# Tuning a minibinder against a carboxymuconolactone decarboxylase-like protein

The starting design is a helical minibinder of 73 residues, modelled against a bacterial carboxymuconolactone decarboxylase-like domain-containing protein.

Target sequence: MARVPYLRREDADESLKPLYDRLETERKVPTANIFLALAGAPAQLDAFLTYANSLRAADLSPKLRELAILTVGHATRSVYEVAHHQSHGLKAGLTEEQLAAVADFESSALFDATEKAVMRLAKESTLQVDVSLETWRAAAEHLTDRQMVELSLSIAWYNSGVRIMGLLDIDLEDNYPHPFPNS

Starting binder sequence: DELADLFEELVDQFDGNYGKAFQAFLDYLEDLDDDAQEEALEAFLEYLDEDVDDEEFFAILRIQFRQFRAARR

The binder's fourth helix supplies most of the interface. Its E56, A59, R62, I63, R66 and Q67 face a helical surface of the target that includes S87, the acidic E96 and E97, and the nonpolar L99 and A100. Binder F57, I60 and L61 gather around P177 in a proline-rich target loop, while N17, Q23 and Q64 hydrogen-bond to that loop's backbone.

Every structure here, and every gain, loss or lack of change, is estimated by computation rather than measured. Each variant is compared with its parent, the best design up to that point.

## Helix 4 and the target surface beneath it

The binder mutation Q64→N is predicted to bind better. Glutamine hydrogen-bonds to the backbone of target H178. Asparagine, one methylene shorter, keeps that bond and adds another to target Q86, so the shorter amide seems better placed to link the target's loop and helix. Elsewhere, binder Q67 gains hydrogen bonds to target Q86 and the L99 backbone, while binder Q23 loses its bond to the H178 backbone. This variant becomes the parent.

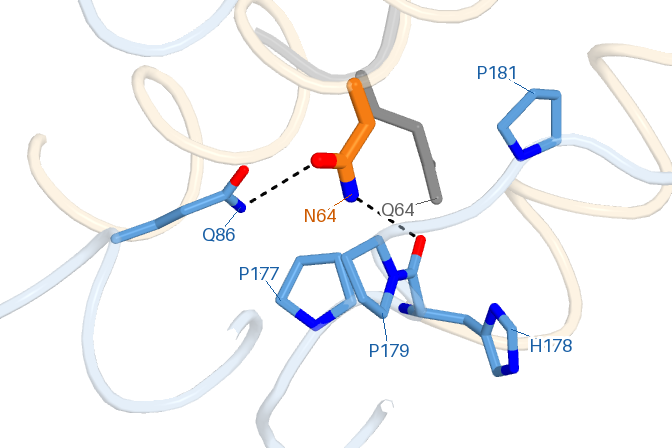
Q64→N, with the old side chain in gray, the new one in orange, and target Q86, P177, H178, P179 and P181 in blue. Dashes in these pictures mark polar contacts in a single prediction; a bond that most other predictions lack is treated as absent in the text.

Next door, I63→V ranks about the same as the parent. Isoleucine nestles against target L90, E96, L99 and A100, and the smaller valine reaches all of these except L90. That contact apparently contributes little, and the parent keeps I63.

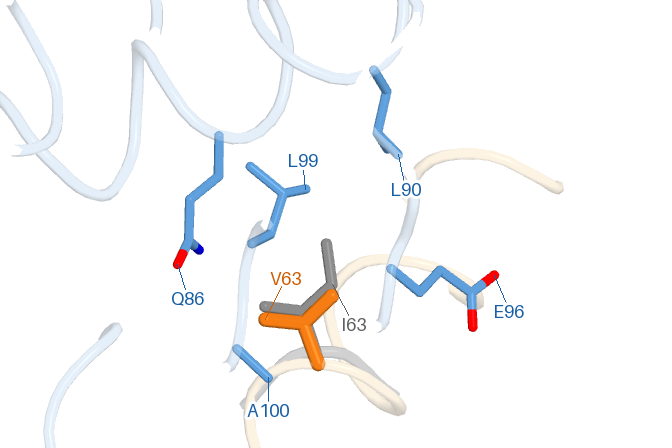
I63→V among target Q86, L90, E96, L99 and A100.

The calculation strongly disfavors R62→H. Arginine lies against target E96 and forms a salt bridge with it. Histidine is shorter and mostly uncharged at neutral pH, so it is probably a poor partner for the carboxylate. The variant cannot be placed reliably on the target, however, so its contacts are unknown. R62 stays.

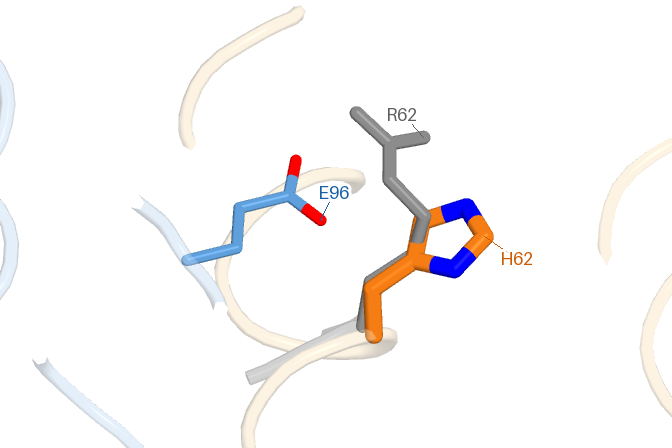
R62→H beside target E96.

One turn along the helix, R66→M ranks better. Arginine rests on target E97 and A100 and pairs with the charge of E97. Methionine gives up the salt bridge but still touches both residues and extends to E96. Its flexible, nonpolar chain may fit well over the alanine and the glutamates' carbon stems. Binder N17 also recovers a hydrogen bond to the backbone of target D174, while Q67 loses its bond to the L99 backbone. M66 is carried forward.

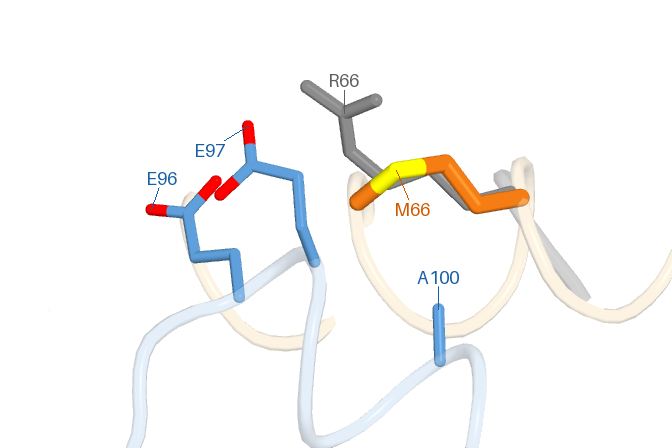
R66→M with target E96, E97 and A100.

## Around the target loop and the start of helix 4

In the binder's second helix, D27→S is predicted to bind far worse. Aspartate only grazes target N182, yet the serine variant has no dependable modelled position. So faint a contact does not explain so large a drop. The parent retains D27.

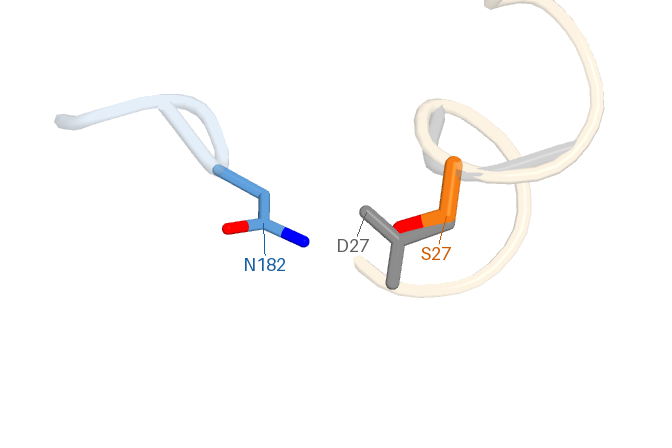
D27→S near target N182, with the variant laid onto the parent's pose.

K20→S, in the same helix, ranks far below the parent. Lysine forms a salt bridge with target D174, whereas the serine variant yields no trustworthy arrangement of the complex. Serine has neither the reach nor the charge of lysine, which suggests that this ion pair helps hold the binder against the loop. K20 is kept.

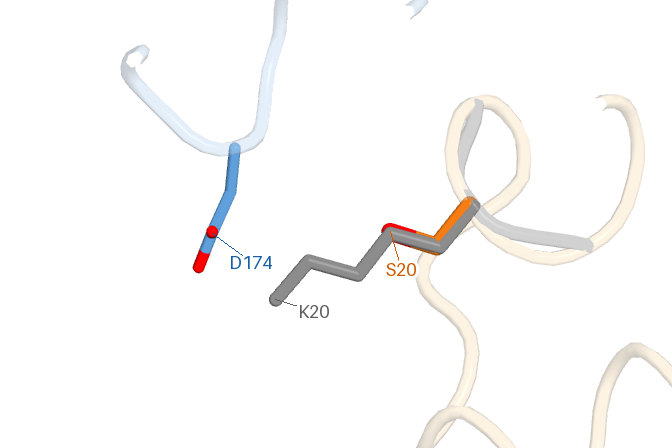
K20→S and target D174, with the variant superimposed on the parent's pose.

Back on helix 4, F57→L is heavily disfavored by the calculation. Phenylalanine sits against target P177, and with leucine the binder's placement becomes uncertain. Aromatic faces often pair well with proline rings, so being hydrophobic may not be enough here. F57 remains.

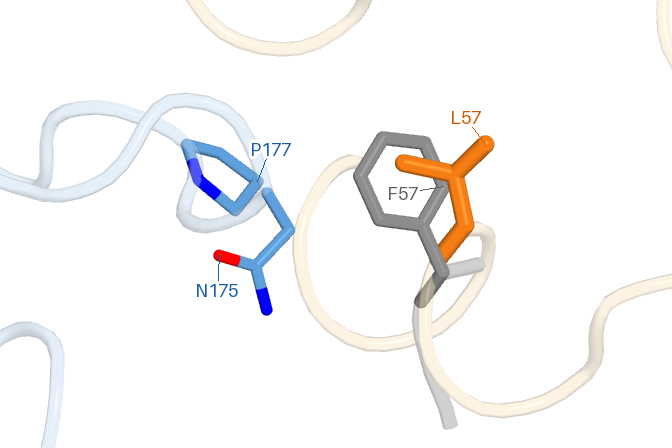
F57→L near target N175 and P177, with the variant overlaid on the parent's pose.

With A59→L, predicted binding is much worse. Alanine contacts target E96, and no clear binding arrangement emerges for the leucine variant. One possibility is that a branched, wholly nonpolar group sits badly beside the glutamate's charge. The parent is unchanged.

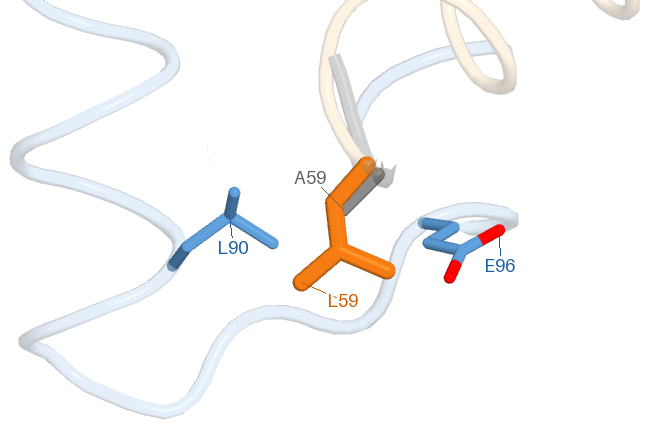
A59→L alongside target L90 and E96.

## Helix 3 and the far end of helix 4

Y47→F, in the binder's third helix, is favored by the calculation. Neither ring makes a lasting contact with the target, although binder Q67 regains its hydrogen bond to the backbone of target L99. Removing the hydroxyl might adjust the binder's own packing, but direct contacts do not account for the gain. F47 joins the parent.

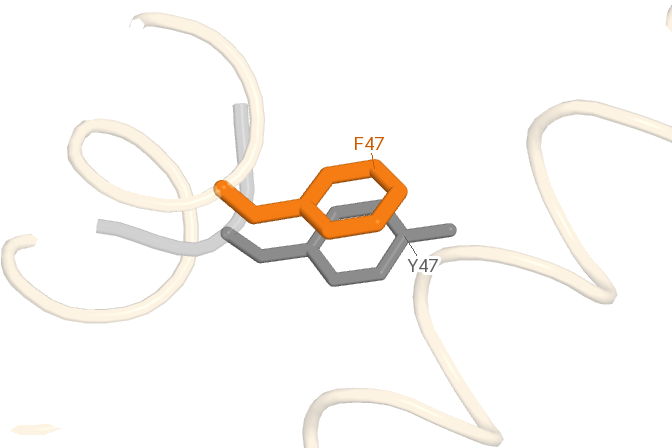
Y47→F, with no target residue close enough to be drawn.

The Q67→I variant is predicted to bind better than its parent. Glutamine touches target A100 and hydrogen-bonds to Q86 and the L99 backbone. Isoleucine retains only the A100 contact, and binder I60 also loses touch with target Q86. A plausible reading is that glutamine's bonds scarcely repay the cost of stripping water from its amide, while a nonpolar side chain suits the alanine. I67 is adopted, showing that a design can lose hydrogen bonds and still rank better.

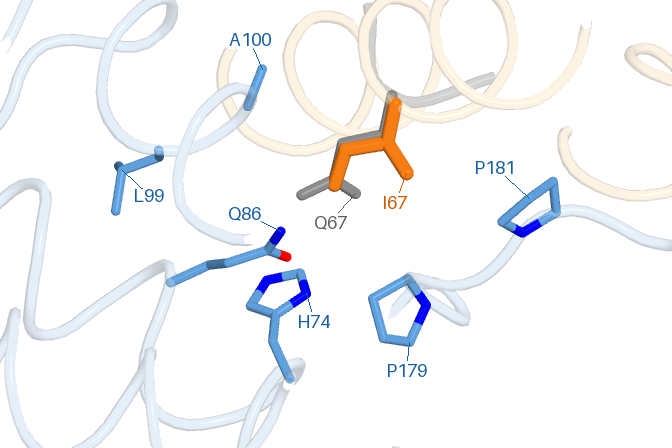
Q67→I amid target H74, Q86, L99, A100, P179 and P181.

## The rim beside target N182

D27→T leaves the ranking essentially unchanged. Aspartate's glancing contact with target N182 disappears, and threonine finds no consistent partner on the target. Binder F68 comes to rest on target P181 without evident net benefit, so D27 stays.

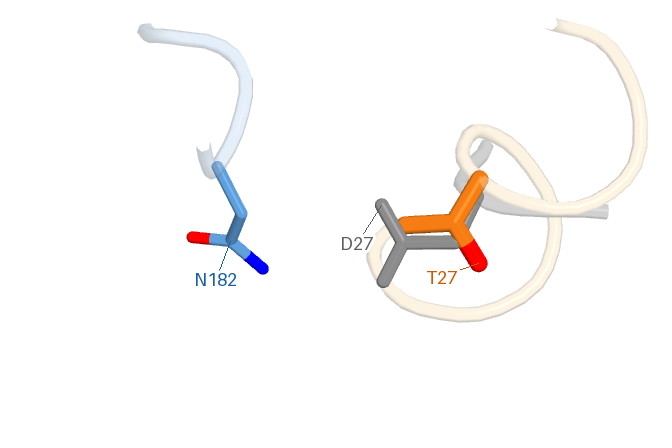
D27→T next to target N182.

D27→S, now made on the current parent, ranks about level with it. Serine hydrogen-bonds to target N182, which aspartate merely brushes, but the mutation is not kept. The same substitution ranked far worse before F47 and I67 were present. The contacts do not reveal why, and the difference is a warning that an outcome on one parent need not transfer to another.

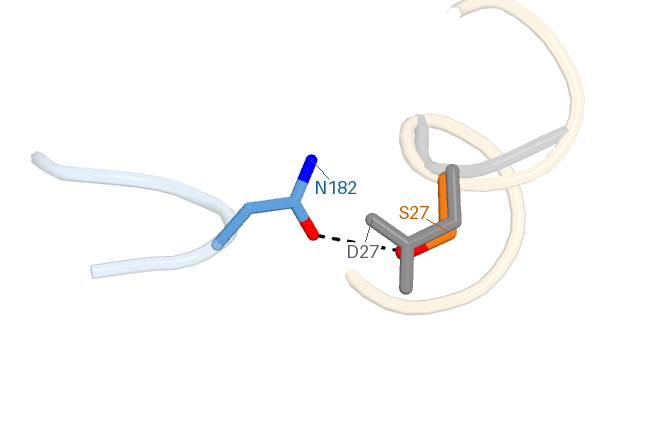
D27→S next to target N182.

## The contact face of helix 4

N64→M ranks far worse. Asparagine hydrogen-bonds to target Q86 and the H178 backbone and leans on P179. Methionine instead lies against P177, and the binder shifts on the target. Binder E55 and E56 pick up contacts with target K91, and E56 bonds to Y176. Meanwhile binder N17 loses its bond to the target D174 backbone, Q23 its packing against H178, and E56 its packing against S87. The amide at position 64 probably helps fix the binder's alignment, and N64 is retained.

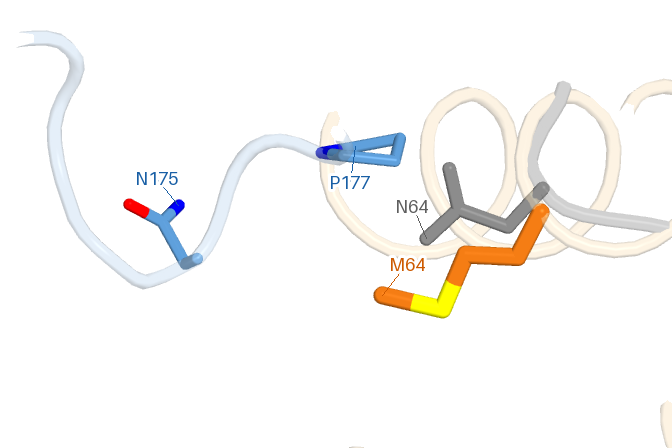
N64→M near target N175 and P177, with the parent laid onto the new pose.

The calculation disfavors M66→F. Methionine spreads across target E96, E97 and A100, whereas phenylalanine only skims A100, and binder E56 loses its hydrogen bond to target S87. A rigid ring seems less able to follow this surface than a flexible chain. M66 remains in place.

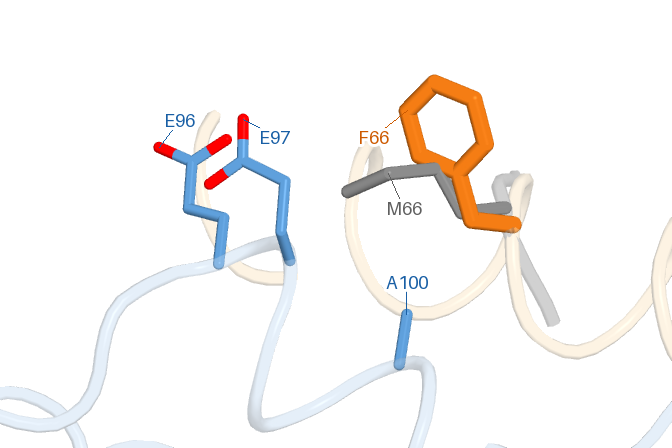
M66→F with target E96, E97 and A100.

A59→R is predicted to bind about as well as the parent. Arginine preserves alanine's contact with target E96, adds a salt bridge to it and reaches L90, while binder I60 regains contact with Q86. However, binder R62 loses its own salt bridge to E96, and binder E56 and A71 lose their packing against target S87 and P181, respectively. The gains and losses appear to cancel, and A59 stays. Since arginine is tolerated, size alone is unlikely to explain the leucine result, though that came on an earlier parent.

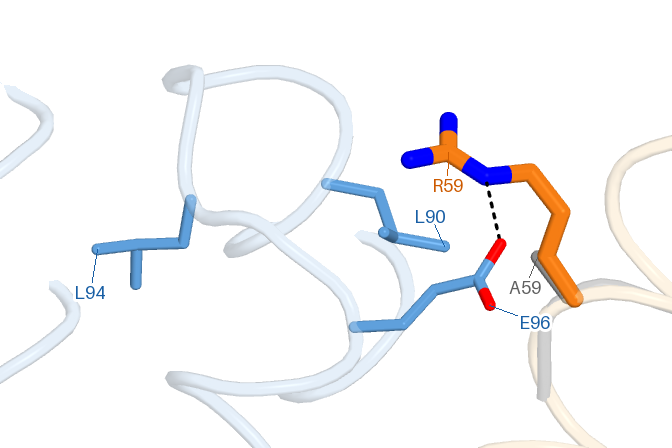
A59→R with target L90, L94 and E96.

## The interface as a whole

The best design combines Y47→F, Q64→N, R66→M and Q67→I. It ranks far better than the starting design, and its interface is predicted with confidence.

Final binder sequence: DELADLFEELVDQFDGNYGKAFQAFLDYLEDLDDDAQEEALEAFLEFLDEDVDDEEFFAILRINFMIFRAARR

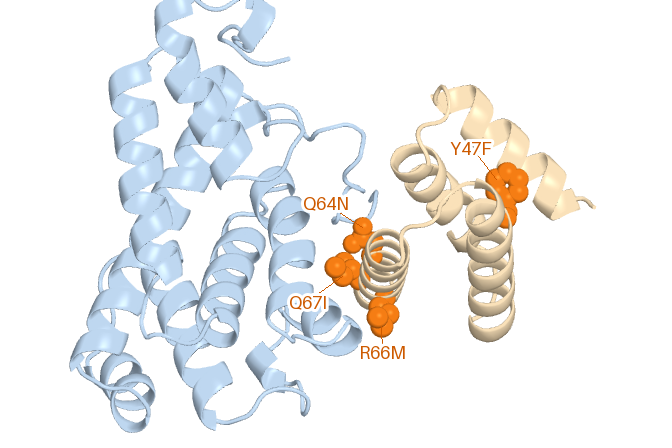
The final complex, with the target in pale blue, the binder in pale orange and the side chains that differ from the start as orange spheres.

Along the target's loop, the predictions favor a long, positive side chain at binder position 20 for target D174, and an aromatic ring at 57 that joins binder I60 and L61 around P177. At 64 they favor a short amide that links target Q86 to the H178 backbone. On the target's helical surface, they favor arginine at binder position 62 for E96, isoleucine or valine at 63, flexible methionine at 66 and nonpolar isoleucine at 67 over A100. Alanine suffices at 59, and phenylalanine is preferred to tyrosine at 47, away from the interface.

The calculations argue against serine at 20, leucine at 57 or 59, histidine at 62, methionine at 64 and phenylalanine at 66. Neither replacement at 27 offers a gain, and serine there is strongly disfavored on one parent. Overall, the predictions favor preserving the polar contacts at 20, 62 and 64 while covering the patch around target A100 with well-fitting nonpolar side chains.